Student: A glutamate sits amid the helical binding site of this target, a MafI family immunity protein from Enterobacteriaceae. How does the binder, a nanobody, meet it?

Target: MNNIMMMARLRELMVIFIHQRSIPEKAADALRFCQENIPEDQVSIGVYGEYLEIIEQVQFIADEQNHIAPDDMLSYAGEVMISILMLYERLGANIAIDDLMQHSRRFNH

Starting binder: QLQLVESGGGLVQAGGSLRLSCTASGRTGYMGWFRQGPGKEREFVARIFDPSGSTYYADSVKGRFTISRDNAKNTLYLQMNSLKSEDTAVYYCAANSRFISFAPEELASWGKGTRVTVSS

Modelled complex:
């Protein structure tokens, strides 16, 4: 999966968290979305660890056996969205770095 | 303010083992280890997601190192087996109290480091 495709899927993932559903339901929806649209084996090695962190956090929120207090739940959902945003920013930065490396090669020829 | 206290570093022969410990003063989100070898940049070693116990390892240590946590003692362990000379480094414990990324710029608390020297 290239960086542009993954960025588009991370935008859709962020939209799931802004829907008017309960936070555990949004987390469950997010997990299904990731399984179908961002399989772990399609994530590049360079960002795999950060993607795994998002999955760990979403799994924790989705599991109602964890008995997360309502105020903590809201805070955790916000922190997941920040983690998604940070990965999105990193993918954008990687695209810019790749473009600069392409231009450098052109100037050297 | 989250405090981290490391121990367990030392001198060991190649092929030997060491166990590092890190005790936190409070609740953590991610806890883990970085290391810095002579003349090298600090590199990620391993981390645990405290609420679920899910772990992640750098490729260079996978299969040789095991990260674990004792929740009752609020203590993180790094069991290092089959040690190699390239494992020689100062090992730093790091943690945050939030779910945000286990990245150096996002980590709120760092230990002072514990030296591990692997002799051939």
């Amino acid at each position: 999966m290239n960086n542009i495709m993954m960025m588009a899927r991370l935008r859709e993932l962020m939209v799931i968290f802004i829907h008017q559903r309960s936070i555990p339901e949004k987390a469950a929806d997010a997990l299904r979305f990731c399984q179908e649209n961002i399989p772990e084996d399609q994530v590049s090695i360079g960002v795999y660890g950060e993607y795994l962190e998002i999955i760990e956090q979403v799994q924790f929120i989705a599991d109602e056996q964890n008995h997360i207090a309502p105020d903590d739940m809201l805070s955790y959902a916000g922190e997941v969205m920040i983690s998604i945003l940070m990965l999105y920013e990193r993918l954008g930065a990687n695209i810019a770095i790749d473009d600069l490396m392409q231009h450098s090669r052109r100037f050297n020829h | 303010q989250l405090q981290l206290v490391e121990s367990g570093g030392g001198l060991v022969q190649a092929g030997g083992s060491l166990r590092l410990s890190c005790t936190a003063s409070g609740r953590t989100g991610y806890m883990g280890w970085f290391r810095q070898g002579p003349g090298k940049e600090r590199e990620f070693v391993a981390r645990i997601f405290d609420p679920s116990g899910s772990t992640y390892y750098a490729d260079s240590v996978k299969g040789r190192f095991t990260i674990s946590r004792d929740n009752a003692k609020n203590t993180l362990y790094l069991q290092m087996n089959s040690l190699k000379s390239e494992d020689t480094a100062v090992y730093y414990c790091a943690a945050n109290s939030r779910f945000i990324s286990f990245a150096p710029e996002e980590l709120a608390s760092w230990g002072k480091g514990t030296r591990v020297t692997v002799s051939s």

Tutor: That is the target's Glu53. It forms a salt bridge with the binder's Arg47 and hydrogen bonds with the binder's Tyr30, Ser101 and Phe102 backbone. Numbering runs sequentially along each chain, with no antibody scheme. All the structures and effects we discuss are computed predictions, plausible but untested by experiment.

Student: What is the expected affinity change for the binder mutant Tyr30→Arg?

Tutor: Tyr30 rests against the target's Glu53 and hydrogen-bonds to its backbone, as well as to Glu56 and Gln57. A large decrease is predicted. The mutant cannot be placed reliably on the target, which suggests that a positive charge, even beside acidic residues, cannot replace the ring and its hydroxyl.

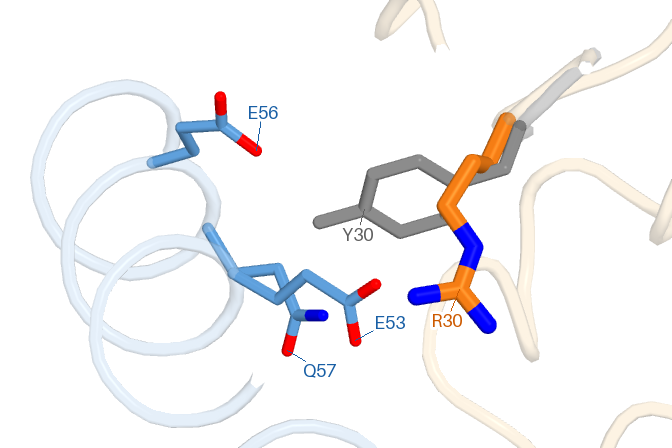
Tyr30→Arg is laid onto the baseline pose, with the old side chain gray, the new one orange and target Glu53, Glu56 and Gln57 blue. Each close-up shows one of several predicted models, with close polar atoms joined by dashes; the text goes by what most predictions agree on, which may be fewer bonds.

Student: Does Ile100→Asn improve complementarity at the interface?

Tutor: Ile100 lies against the target's Glu79 and Met86. No, predicted binding is about the same. Asparagine finds no lasting contact, and binder Arg47 loses its bridge to target Glu53. Binder Phe99 reaches target Val80, however, which may compensate.

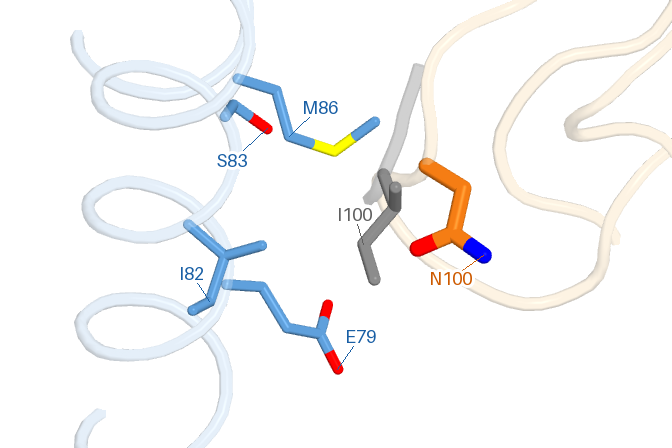
Ile100→Asn is shown with target Glu79, Ile82, Ser83 and Met86.

Student: Were the binder to carry Glu106→Ile, how would it fare?

Tutor: Glu106 leans on the target's Met86. The mutant likely fares better, and it becomes the baseline. Isoleucine touches the same methionine, and a nonpolar side chain probably suits that neighbour better than a carboxylate does, especially on an already acidic surface.

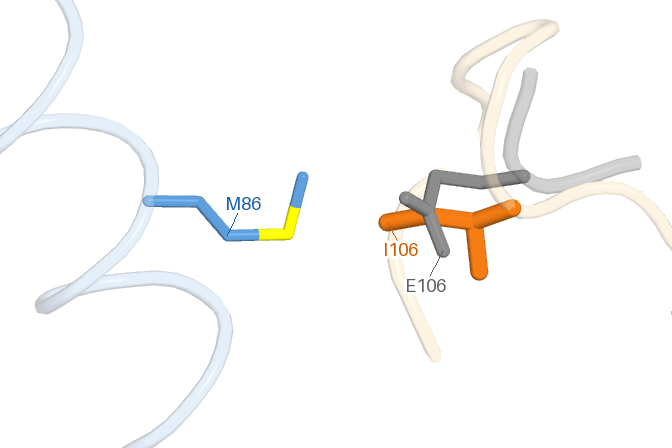
Glu106→Ile is shown with target Met86.

Student: If Gly29→Tyr were adopted, would it be worth keeping?

Tutor: Gly29 has no side chain and no consistent contact with the target. Yes, predicted binding improves, so it joins Ile106 in the baseline. The tyrosine lies against the target's Tyr76 and hydrogen-bonds to it. That apparently outweighs the packing lost between binder Phe49 and target Gln57, and between binder Arg98 and target Glu79.

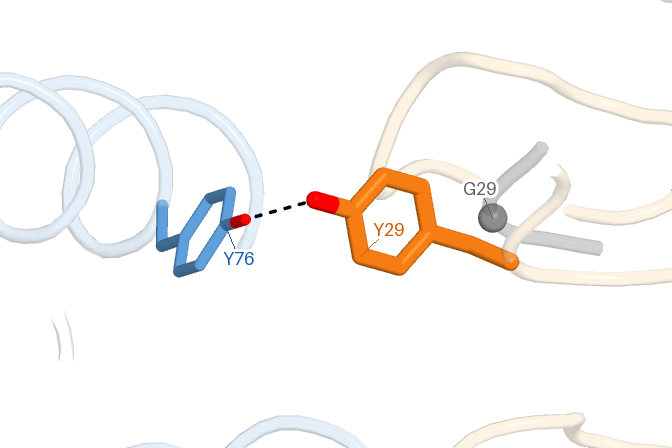
Gly29→Tyr is shown with target Tyr76.

Student: How's binding affected by Ile100→Val?

Tutor: In this baseline, Ile100 only grazes the target's Gln57, Glu79 and Ser83. Predicted binding hardly moves, so isoleucine stays. Valine settles against target Glu79, and shortening a loosely engaged side chain presumably costs little.

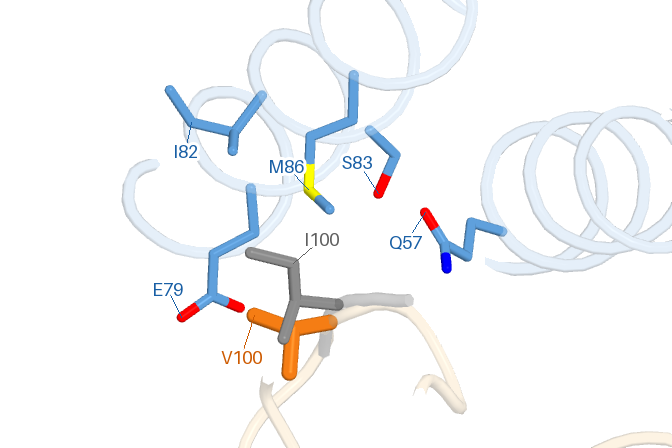
Ile100→Val is shown with target Gln57, Glu79, Ile82, Ser83 and Met86.

Student: What affinity change should we expect from Arg98→Asn?

Tutor: Arg98 forms a salt bridge with the target's Glu79. No change to speak of is predicted, and arginine stays. Asparagine scarcely reaches that glutamate, but the backbone of binder Phe99 gains a hydrogen bond to target Gln57, perhaps offsetting the loss.

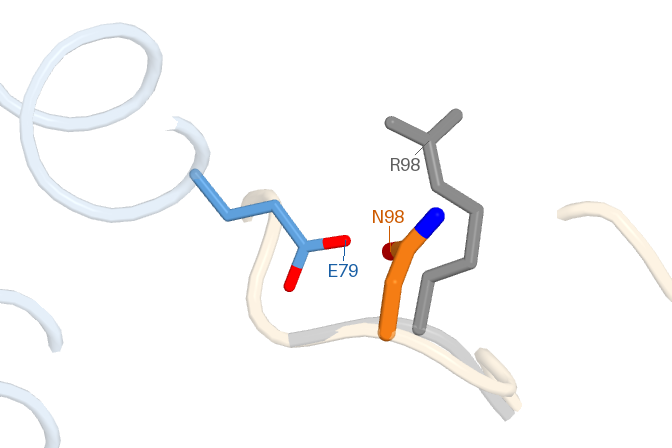
Arg98→Asn is shown with target Glu79.

Student: Does Ser101→Arg make for a better fit?

Tutor: Ser101 hydrogen-bonds to the target's Glu53. No, modelled binding is essentially unchanged. Arginine lies along target Glu50 and Met86 and forms a salt bridge with that glutamate, but it also approaches target Arg90. Repulsion there and the lost hydrogen bond may cancel the gain.

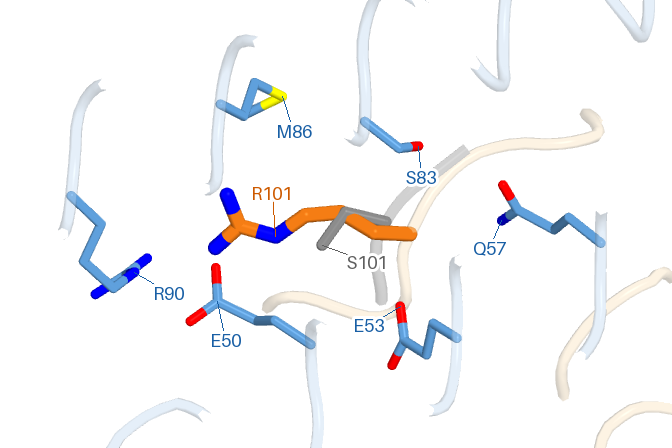
Ser101→Arg is shown with target Glu50, Glu53, Met86 and Arg90.

Student: How would a binder carrying Tyr56→Thr compare with the baseline?

Tutor: Tyr56 covers the target's Tyr48, Gly49 and Leu52. The mutant likely does far worse. Threonine leaves that patch and merely brushes target Glu56. A glycine in a helix leaves room for a broad ring to lie close, and threonine is probably too short to fill it.

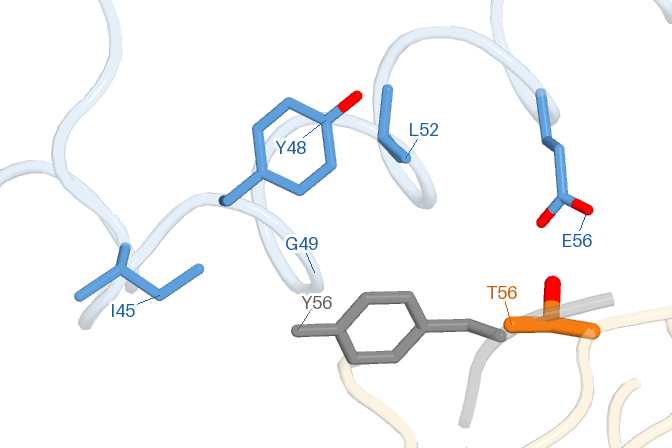
Tyr56→Thr is shown with target Tyr48, Gly49, Leu52 and Glu56.

Student: Would Asn96→Tyr be worth keeping?

Tutor: The binder's Asn96 has no regular partner on the target. No, predicted binding declines sharply, and no dependable arrangement of the complex emerges. Target contacts don't explain this, though a bulky ring might disturb the binder's own loop.

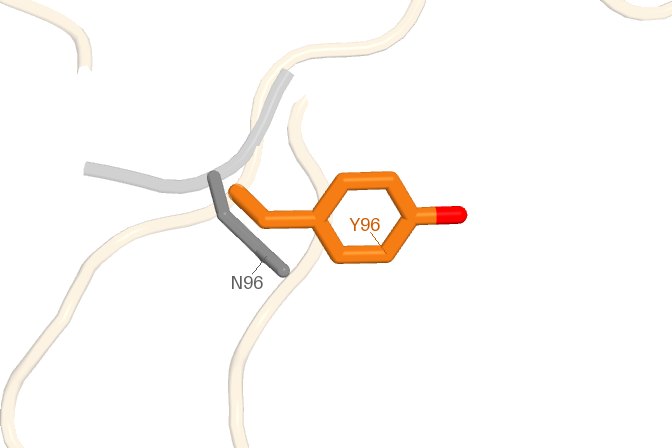
Asn96→Tyr is laid onto the baseline pose, with no target residue near enough to draw.

Student: What does Arg47→Ile do to binding?

Tutor: Arg47 forms salt bridges with the target's Glu53 and Glu56. Binding is predicted to suffer greatly. The binder adopts a different pose, with Ile47 against the target's Ala96 and Ile97. The charge pairing probably helps hold it at the original site.

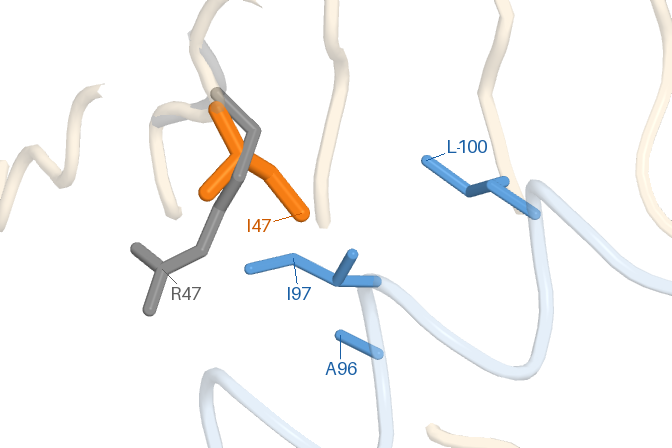
Arg47→Ile is shown with the old binder laid onto the new pose, near target Ala96, Ile97 and Leu100.

Student: What is the expected affinity change for Phe102→Lys?

Tutor: Phe102 hydrogen-bonds through its backbone to the target's Glu53. A large decrease is expected, and the binder's placement becomes uncertain. Lysine has the same backbone, so that bond alone is no explanation. The ring may support the loop shape that presents it.

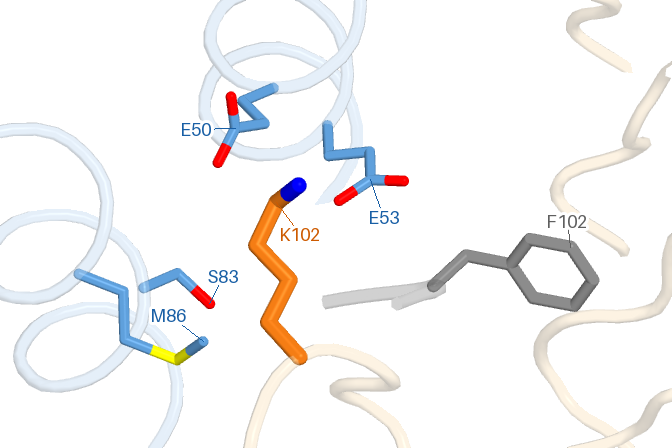
Phe102→Lys is laid onto the baseline pose beside target Glu50, Glu53, Ser83 and Met86.

Student: Does Ser101→Thr improve complementarity?

Tutor: Ser101 still has its hydrogen bond to the target's Glu53. Yes, predicted binding improves, and this mutant becomes the baseline. Threonine trades that bond for packing against target Glu50 and Ser83, and its backbone hydrogen-bonds to that serine. Binder Phe49, Arg98 and Ile100 gain packing with target Gln57, Glu79 and Ser83 respectively, although binder Ile106 leaves target Met86. The loop seems to sit more snugly overall.

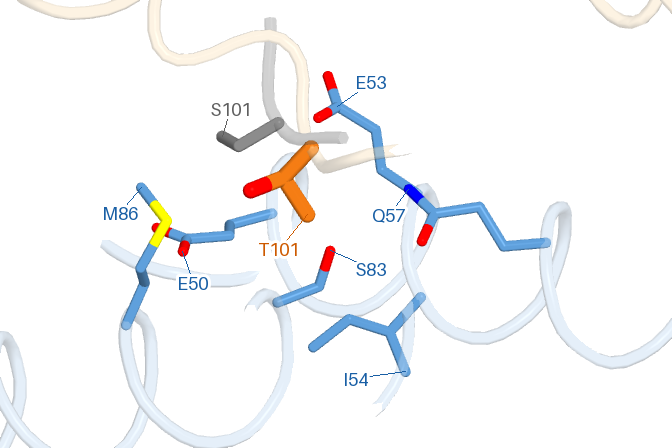
Ser101→Thr is shown with target Glu50, Glu53, Ile54 and Ser83.

Student: Were the binder to carry Ile100→Phe, how would it fare?

Tutor: Ile100 now nestles among the target's Glu79, Ile82, Ser83 and Met86. The mutant is likely worse than the baseline. The ring keeps only Glu79 and Ile82 of those partners, and binder Thr101 loses its hold on target Ser83. Despite some gains elsewhere, the extra bulk probably unseats the loop.

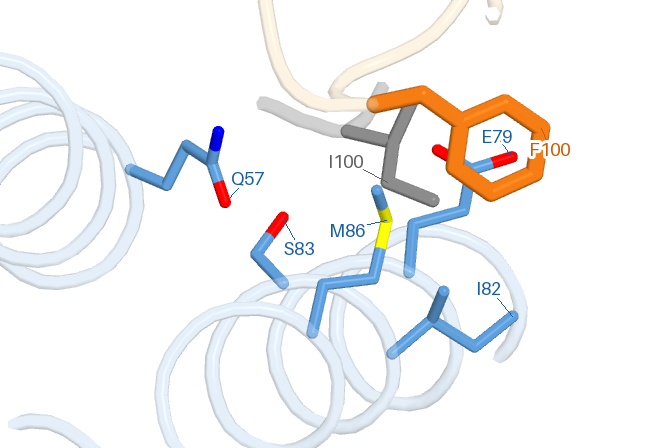
Ile100→Phe is shown with target Glu79, Ile82, Ser83 and Met86.

Student: If Arg98→Gly were adopted, would it earn its place?

Tutor: Arg98 now has both packing and a salt bridge with the target's Glu79. No, computed binding declines. Glycine makes only glancing contact there, and a new backbone hydrogen bond from binder Phe99 to that glutamate apparently cannot make up for it.

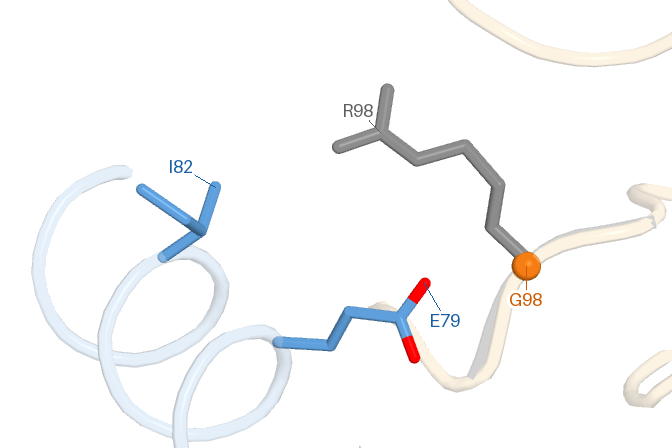
Arg98→Gly is shown with target Glu79 and Ile82.

Student: How's binding affected by Phe49→Ile?

Tutor: Phe49 spans the target's Glu56, Gln57 and Phe60. The predicted effect is strongly negative, leaving no trustworthy model of the complex. Isoleucine is hydrophobic too, so the ring's flat shape and reach are probably what count.

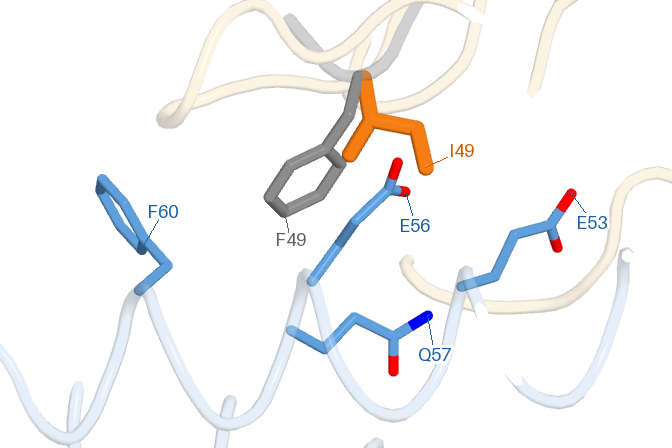
Phe49→Ile is laid onto the baseline pose beside target Glu53, Glu56, Gln57 and Phe60.

Student: What change in affinity is expected for Thr101→Ala?

Tutor: Thr101 touches the target's Glu50 and Ser83, with a backbone hydrogen bond to the latter. Next to none is expected, and threonine stays. Alanine keeps that bond and rests against target Ser83 and Met86, while binder Ile100 loses contact with the serine. The backbone's position may therefore matter more than threonine's hydroxyl.

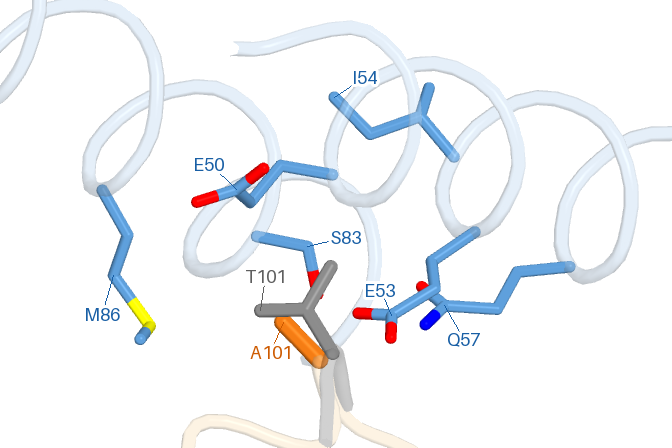
Thr101→Ala is shown with target Glu50, Glu53, Ser83 and Met86.

Student: Does Arg98→Asn improve the fit of the present baseline?

Tutor: Here Arg98 lies along the target's Glu79 as well as pairing with its charge. No, predicted binding worsens. Asparagine still touches that glutamate, and binder Phe99 gains a backbone bond to it, but the salt bridge goes. Binder Phe99 also loses target Val80, and binder Ile100 loses target Ser83 and Met86. The same substitution is neutral in the earlier baseline, so arginine may matter more once the loop is closely seated.

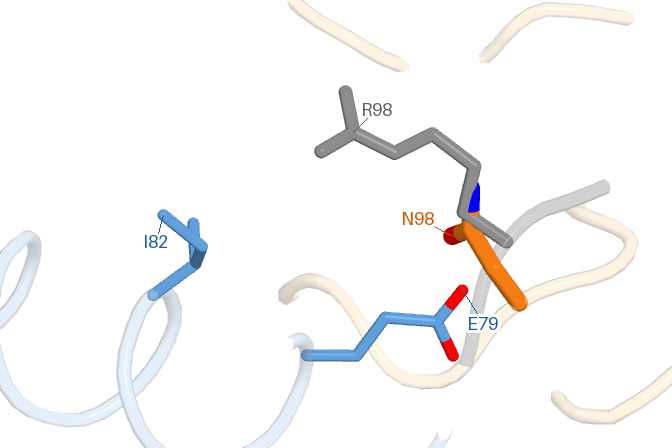
Arg98→Asn is shown with target Glu79 and Ile82.

Student: How would the binder fare with Phe99→Val?

Tutor: Phe99 sits between helices, among the target's Gln57, Phe60, Ile61, Tyr76, Glu79 and Val80. The mutant likely fares worse. Valine retains only Glu79 of these and is probably too small for the hollow. Binder Tyr29 picks up target Phe60, but binder Phe49 and Ile100 both lose some packing.

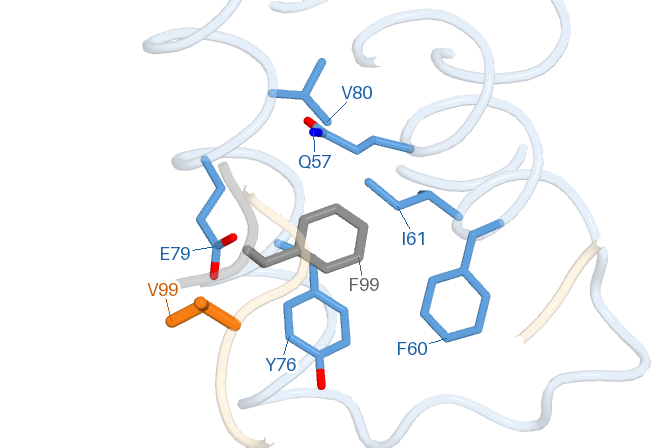
Phe99→Val is shown with target Gln57, Phe60, Ile61, Tyr76, Glu79 and Val80.

Student: Which design comes out best overall?

Tutor: The one carrying Gly29→Tyr/Ser101→Thr/Glu106→Ile. It is predicted to bind far better than the start, with moderate confidence in the modelled interface.

Its sequence is: QLQLVESGGGLVQAGGSLRLSCTASGRTYYMGWFRQGPGKEREFVARIFDPSGSTYYADSVKGRFTISRDNAKNTLYLQMNSLKSEDTAVYYCAANSRFITFAPEILASWGKGTRVTVSS

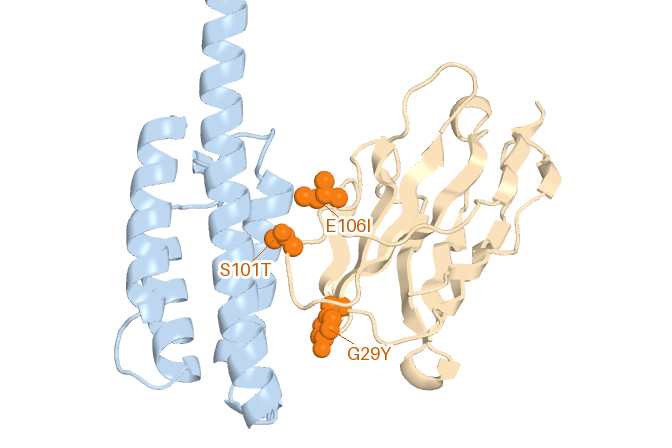
The final complex shows the target in pale blue and the binder in pale orange, with Gly29→Tyr/Ser101→Thr/Glu106→Ile as orange spheres.

Student: So what does this target want from a binder?

Tutor: The predictions favor a polar centre flanked by aromatic rings. The target's Glu53 and Glu56 call for the charge of binder Arg47 and the hydrogen bonds of binder Tyr30. Around them, binder Tyr56 covers the patch at target Gly49, binder Phe49 meets target Phe60, binder Phe99 fills the hollow between helices, and binder Tyr29 engages target Tyr76.

In the binder's long loop, they favor arginine at 98 to pair with target Glu79, and threonine or alanine at 101 with a backbone bond to target Ser83. Isoleucine is preferred to glutamate at 106, although in the final design it is binder Leu107 that takes over that contact with target Met86. Isoleucine suits position 100, where smaller residues are tolerated in earlier baselines.

The changes to avoid in the binder are replacing the rings at 30, 49, 56, 99 or 102 with nonaromatic side chains, removing the charge at 47, and putting bulky rings at 96 or 100. Position 98 adds a caution: a substitution that looks harmless in one baseline can cost predicted binding in another.